# A nanobody against a *Burkholderia pseudomallei* pentapeptide repeat protein

The starting design is a 126-residue nanobody that lies along the N-terminal helix of a pentapeptide repeat-containing protein from *Burkholderia pseudomallei*. All structures and outcomes here are computed by a model, not measured in an assay.

Target sequence: MSDLVHTALAALADTRTLTGIDLSDADLSGRDLSGCTFERVSLRGANLSAAQLDATRWLHCDLTGARLDGATR

Starting nanobody: QVQLQESGGGLVQAGGSLRLSCAASGGIRRILAMAWFRQAPGKAREFAAGISSSGGSTDYEDSVKGRFTISRDNAKNTMYLQMNSLKPEDTAVYYCAALGSSEDDTDDEEEFKLYWGKGTQVTVSS

Computed backbone of the complex, before any changes:
Amino acid sequence: MSDLVHTALAALADTRTLTGIDLSDADLSGRDLSGCTFERVSLRGANLSAAQLDATRWLHCDLTGARLDGATR
Amino acid sequence: QVQLQESGGGLVQAGGSLRLSCAASGGIRRILAMAWFRQAPGKAREFAAGISSSGGSTDYEDSVKGRFTISRDNAKNTMYLQMNSLKPEDTAVYYCAALGSSEDDTDDEEEFKLYWGKGTQVTVSS
């Protein structure tokens, strides 16, 4: 999924919103996702360690097993 | 069916330039971002450059920064990669990718996937 992650991050820089995407097991560690909205996004088993998640909105997302060590909220 | 068609590849001498194009067509509903990936012989495919749907955000792999420029024509759903100062190490199959949704999706069921072109060969001779 590293290819999908690179491309998804480009999309987020434009609209700050991701919808309808499967990012299971993605490595998003240390990424600045602050202010982003996620709708119908799977992040099952994803690595969000140390990610910046301030002011994020999460609608109908699956975070089962995701790592959040040191992430901001 | 979403289709991505690359063009512009070929053989060029080191120091030369090529411009790659990628046209997205065939039942695409929305594109959120497009990117170029490349795969050198015997290596894993790697990210080269990406661009957001509006064209306002770009990103480059370090080895191509300053030599490659990604751009987009939103009216035509077409992405370009201008490749200058080419090196033999740039020899690879270059793949267009689009993060997009299908016209077969409904508003409530829209899903975004990474769609891939078939690739175009770029060969840089020393």

Numbering runs sequentially along each chain, without an antibody scheme. The nanobody's framework holds the start of the helix: R45 forms a salt bridge with target D3, F37 and W116 rest against the same residue, and F47 meets target H6. A33 in CDR1, with L99 and L114 in CDR3, covers target L4, T7, A8, A10 and A11. In CDR2, S52 and S54 meet target D14. Beyond the helix, CDR3 reaches target G20 and I21 through F112, and target R40 through E110.

Each variant makes replacements in the template, the best design so far, and is compared with it.

## The helix and its flanking loops

What does E109->R/F112->T do in CDR3? Predicted affinity stays about the same, and the starting design remains the template. Binder residue 109 only grazes target R40 with either charge. T112 keeps the phenylalanine's backbone hydrogen bond to target G20 and its contact with I21, and adds a hydrogen bond to the T19 backbone. That bond may make up for the lost ring surface.

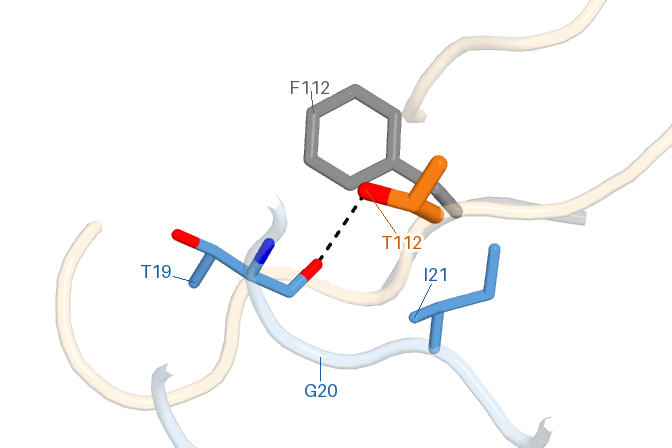
F112->T beside target T19, G20 and I21, with the old side chain in gray, the new one in orange and target residues in blue. Only one of the repeated predictions is pictured each time, with dashes for its possible hydrogen bonds; the text counts only contacts that most of the models share.

How does R30->S/A35->N fare? The nanobody is far less likely to bind, by the model, which can no longer place it reliably. Binder R30 has no lasting target contact in the template, while A35 just reaches target T7. A larger, polar asparagine may crowd the helix, though the arginine could also matter indirectly.

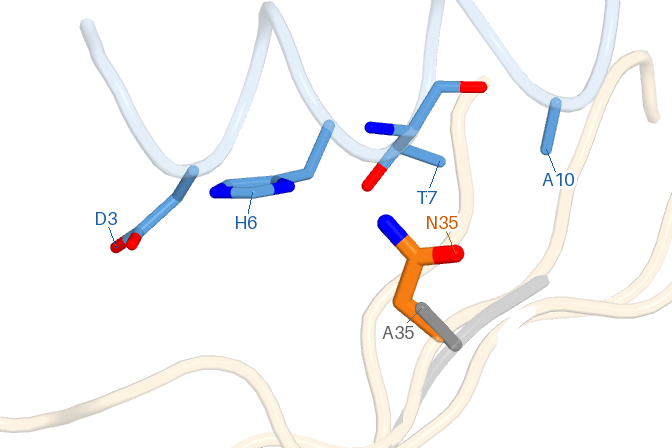
A35->N laid onto the earlier pose, near target D3, H6, T7 and A10.

What follows from L32->W/L114->F? The modelled interface deteriorates sharply, leaving no trustworthy pose. The template's L32 skims target A11, and its L114 fits against target D3, L4 and T7. Both leucines give way to rigid aromatic rings, either of which may be too bulky beside the helix.

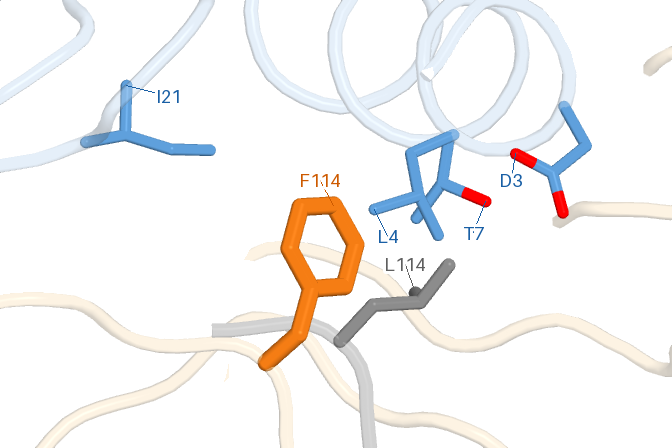
L114->F with target D3, L4, T7 and I21.

What about I51->V/S52->V in CDR2? This variant is predicted to bind much worse, and its placement becomes uncertain. Binder I51 has only slight contact with target A10, whereas S52 lies against target D14. Valine at 52 would put a branched, nonpolar group beside a carboxylate, a plausible cost, although shortening residue 51 could also unsettle the loop.

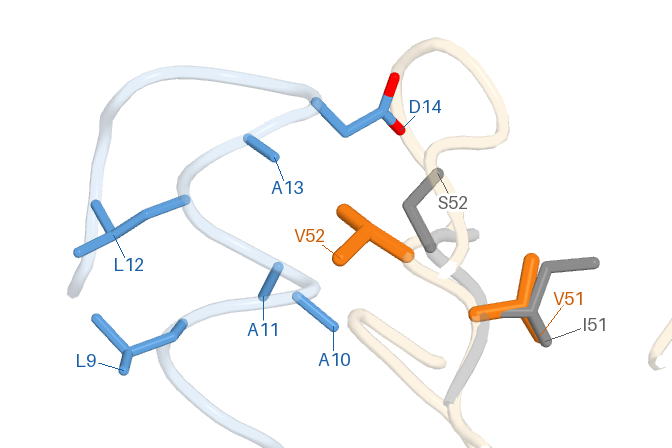
I51->V/S52->V laid onto the earlier pose, along target L9 to D14.

What happens with S57->I/F112->W? Predicted affinity falls steeply, and no dependable pose emerges. Binder S57 is at the fringe, near target A13, while F112 sits by target G20 and I21. A tryptophan could push CDR3 too far away for the backbone hydrogen bond to G20, but the isoleucine may share the blame.

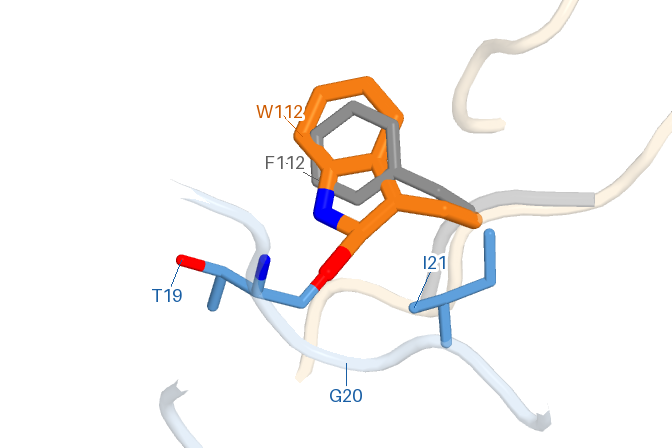
F112->W with target T19, G20 and I21.

Does S53->D/D108->F change the picture? The modelled interface is about as good as before, so the template stays. Binder residue 53 gives up a faint contact with target D14, and residue 108 remains at the margin of target R40. Binder S54 loses its backbone hydrogen bond to D14 and A33 its contact with target A10, with little net effect. Both replaced positions appear peripheral in this pose.

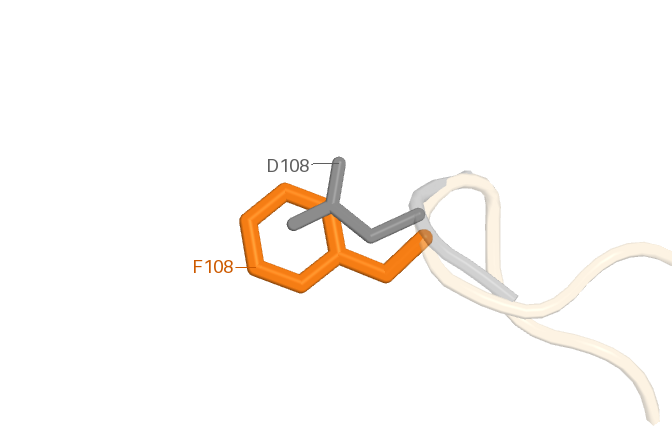
D108->F, with no target residue close enough to be drawn.

## The nonpolar face of the helix

What is the effect of A33->Y/S102->T? The modelled interface improves greatly, and this variant becomes the template. Y33 meets target T7, A10 and A11, as the alanine did, but offers a broad ring to these small side chains. Binder F37 now reaches T7 too, while L99 leaves it and S54 loses its backbone hydrogen bond to target D14. Residue 102 has no persistent target contact either way, so fuller coverage by the tyrosine is the likelier explanation, though it is not tested alone.

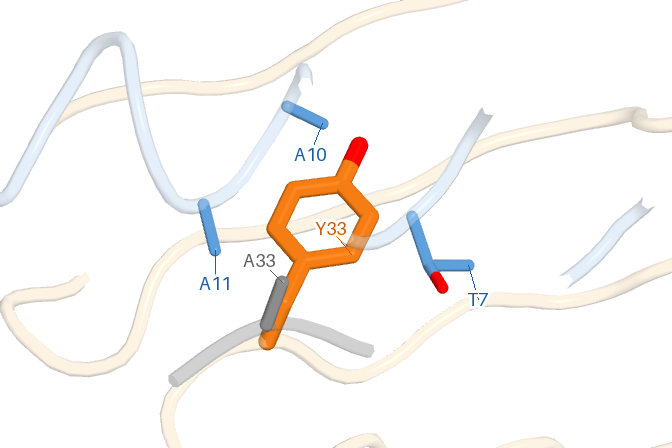
A33->Y against target T7, A10 and A11.

Where does Y33->F/L114->A lead? It is expected to hurt badly, and the model cannot settle on a pose. Phenylalanine keeps the ring that covers target T7, A10 and A11, dropping only the hydroxyl. Alanine removes most of the side chain that meets target D3, L4 and T7, and the resulting gap seems the greater disturbance.

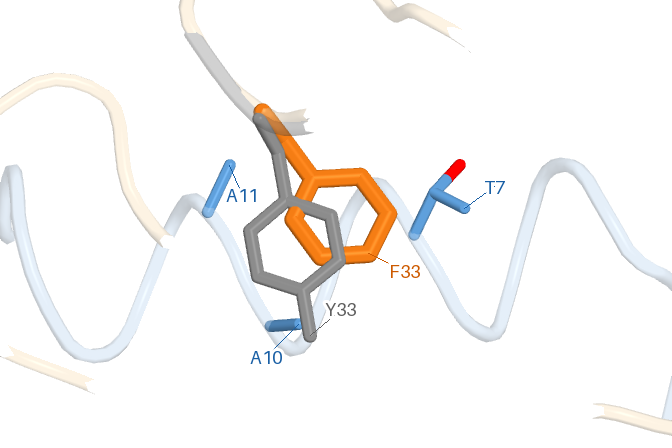
Y33->F laid onto the earlier pose, beside target T7, A10 and A11.

How does the model treat L99->I/D108->L? Predicted affinity drops a long way, with no reliable placement. In this template L99 touches target A8, and D108 makes a backbone hydrogen bond to target R40. Leucine at 108 could in principle keep that bond. Isoleucine at 99 moves the branch point next to the backbone, which may spoil the fit against the helix.

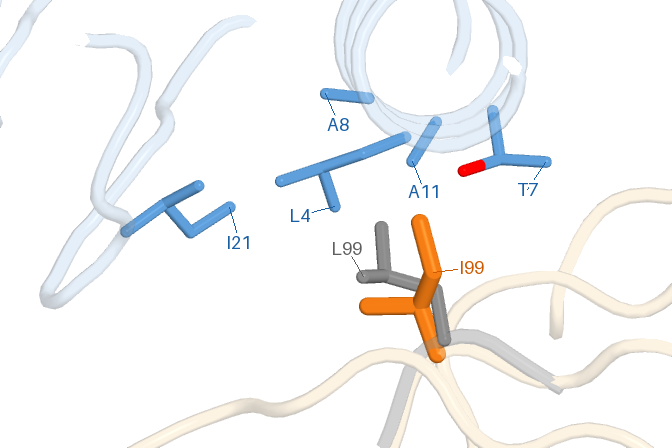
L99->I laid onto the earlier pose, among target L4, T7, A8, A11 and I21.

What comes of Y33->K/D108->G? By the model, the variant is much less likely to bind, and its pose is unresolved. Lysine puts a flexible, charged chain where the ring covers target T7, A10 and A11, none of which offers an opposite charge. Glycine may also loosen the stretch of CDR3 whose backbone bonds to target R40.

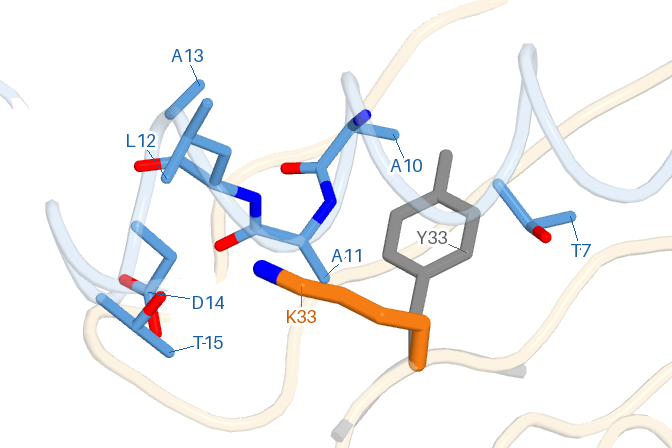
Y33->K laid onto the earlier pose, beside target T7 and A10 to T15.

And D108->Q/L114->K? The nanobody is predicted to bind far worse, without a credible pose. Glutamine removes a negative charge from the residue whose backbone meets target R40. Lysine at 114 might seem a partner for target D3, but the leucine also covers target L4 and T7, where a charge is probably costly to bury.

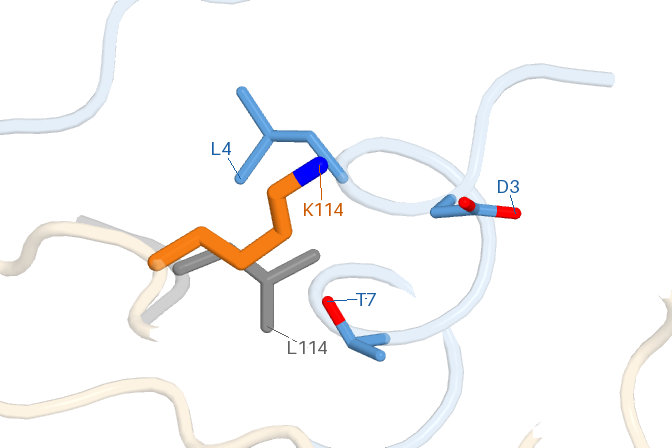
L114->K laid onto the earlier pose, near target D3, L4 and T7.

## CDR3 at the strand edge and CDR2 at the helix end

What does E111->K/F112->T bring? Predicted affinity rises, and both replacements enter the template. T112 keeps the backbone hydrogen bond to target G20 and the contact with I21, and trades the ring's contact with T19 for a hydrogen bond to its backbone. Binder L99 regains target T7. E111 only brushed G20, while K111 sits near the like charge of target R40, which offers no obvious benefit. The threonine's extra bond is an appealing explanation, but it gave no net gain alongside E109->R, so its partner or the Y33 template may matter.

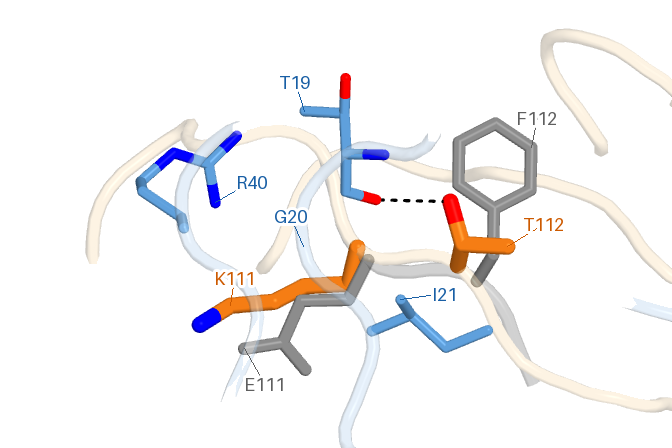
E111->K/F112->T with target T19, G20, I21 and R40.

How does S54->T/E110->D compare? The modelled interface deteriorates, although both replacements are conservative. T54 loses the serine's hydrogen bond to target D14. The shorter D110 gives up the contact with target T19 and the backbone hydrogen bond to R40, and merely skims G20. Binder E109 also loses its salt bridge with R40. These polar contacts seem to depend on precise geometry.

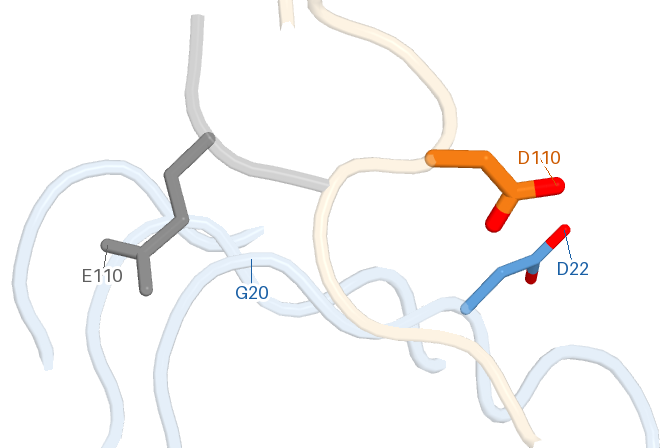
E110->D near target G20 and D22, with the old binder laid onto the new pose.

What is the result of Y33->H/L99->M? A large loss of affinity is predicted, and the model is unsure where the nanobody sits. Histidine offers target T7, A10 and A11 a smaller, more polar ring. Methionine replaces the branched leucine at target T7 and A8 with a longer, more flexible chain. Either could weaken the middle of the interface.

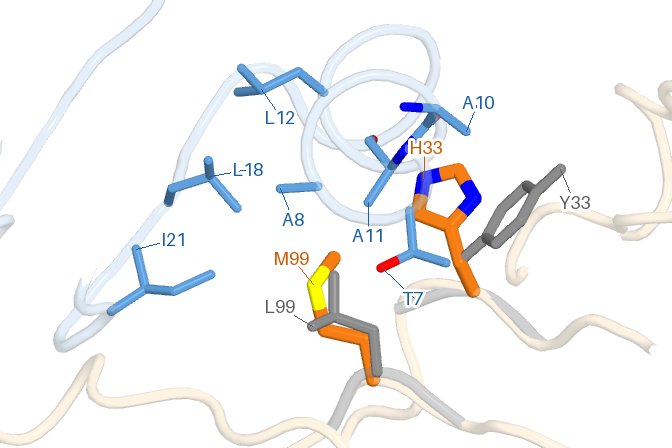
Y33->H/L99->M laid onto the earlier pose, with target residues including T7, A8, A10 and A11.

What about S54->R/L114->I? The pair is expected to hurt a great deal, although a pose survives. R54 lies against target D14 but forms no salt bridge, and the serine's hydrogen bond is gone. I114 meets target D3, L4 and T7 just as leucine does. The lost bond and a subtly poorer fit may both count, but the contacts do not fully explain so large a decline.

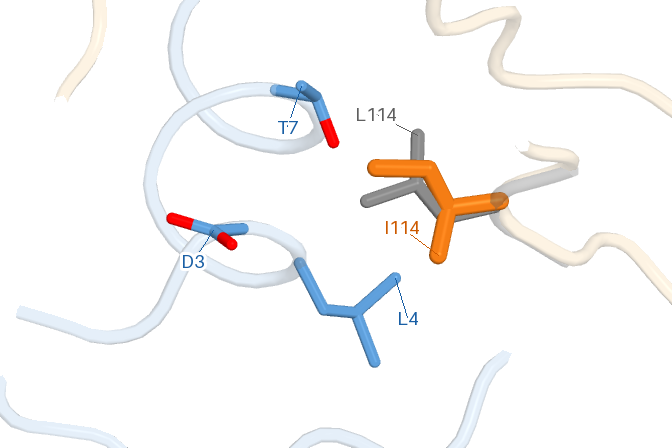
L114->I against target D3, L4 and T7.

How does S54->G/T112->D turn out? This variant is predicted to bind much worse. Glycine loses the hydrogen bond to target D14, although binder S52 picks one up. D112 still touches target I21 and bonds to the T19 backbone, but its own backbone now pairs with T19 instead of G20, and binder L99 slips off target T7. The shifted pairing, with a charge beside nonpolar I21, may add to the cost at residue 54.

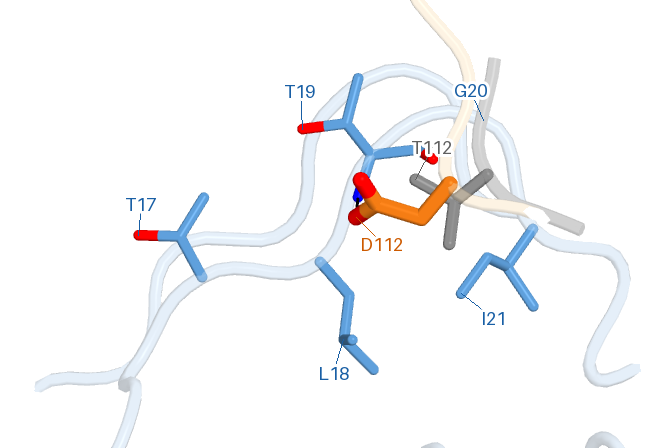
T112->D beside target T17 to I21.

## The helix center and the loop near target R40

What does Y33->F/E110->L do? Predicted affinity falls. F33 still covers target T7, A10 and A11, though binder F37 loses T7. L110 keeps the backbone hydrogen bond to target R40 but no longer rests on T19. Either replacement could be responsible. Because phenylalanine is compatible with the pose here, the earlier collapse of Y33->F/L114->A probably owes more to the alanine.

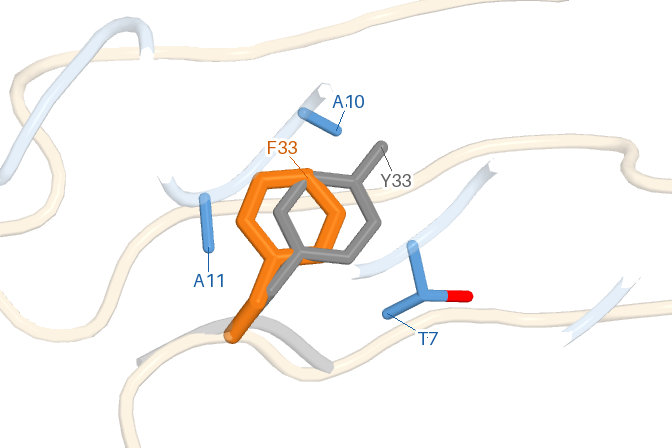
Y33->F against target T7, A10 and A11.

What happens with L99->V/K111->Y? The modelled interface deteriorates severely, and the pose is no longer dependable. Removing K111 should relieve any repulsion from target R40, though tyrosine adds bulk. Valine may be too short to fill the leucine's place at target T7 and A8. With isoleucine and methionine also appearing in much poorer variants, position 99 seems to prefer leucine's particular shape.

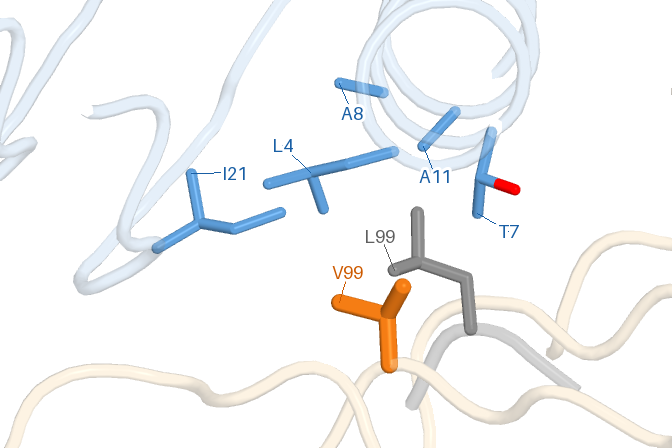
L99->V laid onto the earlier pose, among target L4, T7, A8, A11 and I21.

What is the effect of G100->A/E109->R? The nanobody is more likely to bind, by the model, and this variant becomes the template. R109 still lies against target R40, but a salt bridge gives way to neighboring like charges, so that contact does not explain the gain. Residue 100 has no lasting target contact before or after, while binder L32 now settles against target A11. Alanine may stiffen CDR3 in a useful shape. That is only an inference, although it fits the earlier variant with E109->R showing no net change.

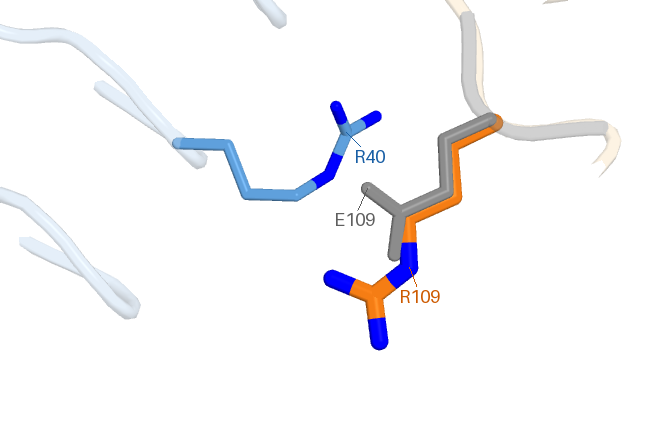
E109->R beside target R40.

## The resulting interface

The best design carries A33->Y/G100->A/S102->T/E109->R/E111->K/F112->T. It is predicted to bind far better than the starting design, and the model is confident of its interface.

Final nanobody: QVQLQESGGGLVQAGGSLRLSCAASGGIRRILYMAWFRQAPGKAREFAAGISSSGGSTDYEDSVKGRFTISRDNAKNTMYLQMNSLKPEDTAVYYCAALASTEDDTDDREKTKLYWGKGTQVTVSS

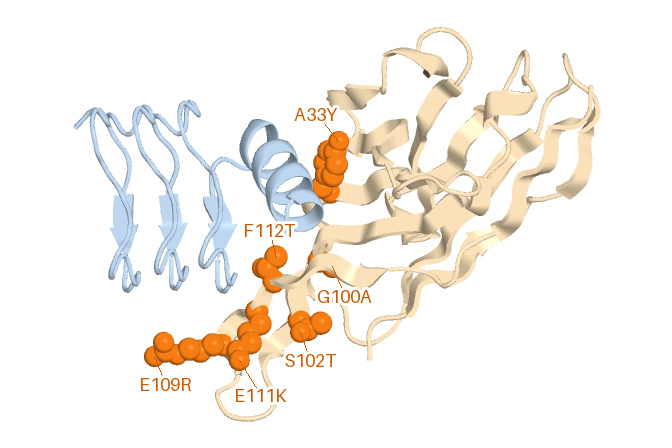
The whole final complex, with the target in pale blue, the binder in pale orange and side chains that differ from the start as orange spheres.

## What this target wants

Replacements come in pairs throughout, so preferences at single positions are inferred. The predictions chiefly favor close, uncharged coverage of the helix: tyrosine at binder 33 over target T7, A10 and A11, leucine at 99 against T7 and A8, and leucine at 114 against D3, L4 and T7. Every variant that replaces either leucine is predicted to bind far worse, even with isoleucine. The framework's F37, R45, F47 and W116, never varied, hold the start of the helix around target D3 and H6.

At the edges, the predictions favor well-placed polar groups. Serines at binder 52 to 54 surround target D14, with S53 and S54 hydrogen bonding to it in the best design. Threonine at 112 bonds to the backbone of target T19 and G20 while touching I21, and glutamate at 110 rests on T19 with its backbone bonded to R40. Alanine at 100 may support the loop. Opposite charge near target R40 appears dispensable, since the best design has positive residues at 109 and 111.

The predictions argue against charge or a smaller polar ring at binder 33, extra bulk at 32, 35 or 52, loss of the serine at 54, and tryptophan or aspartate at 112.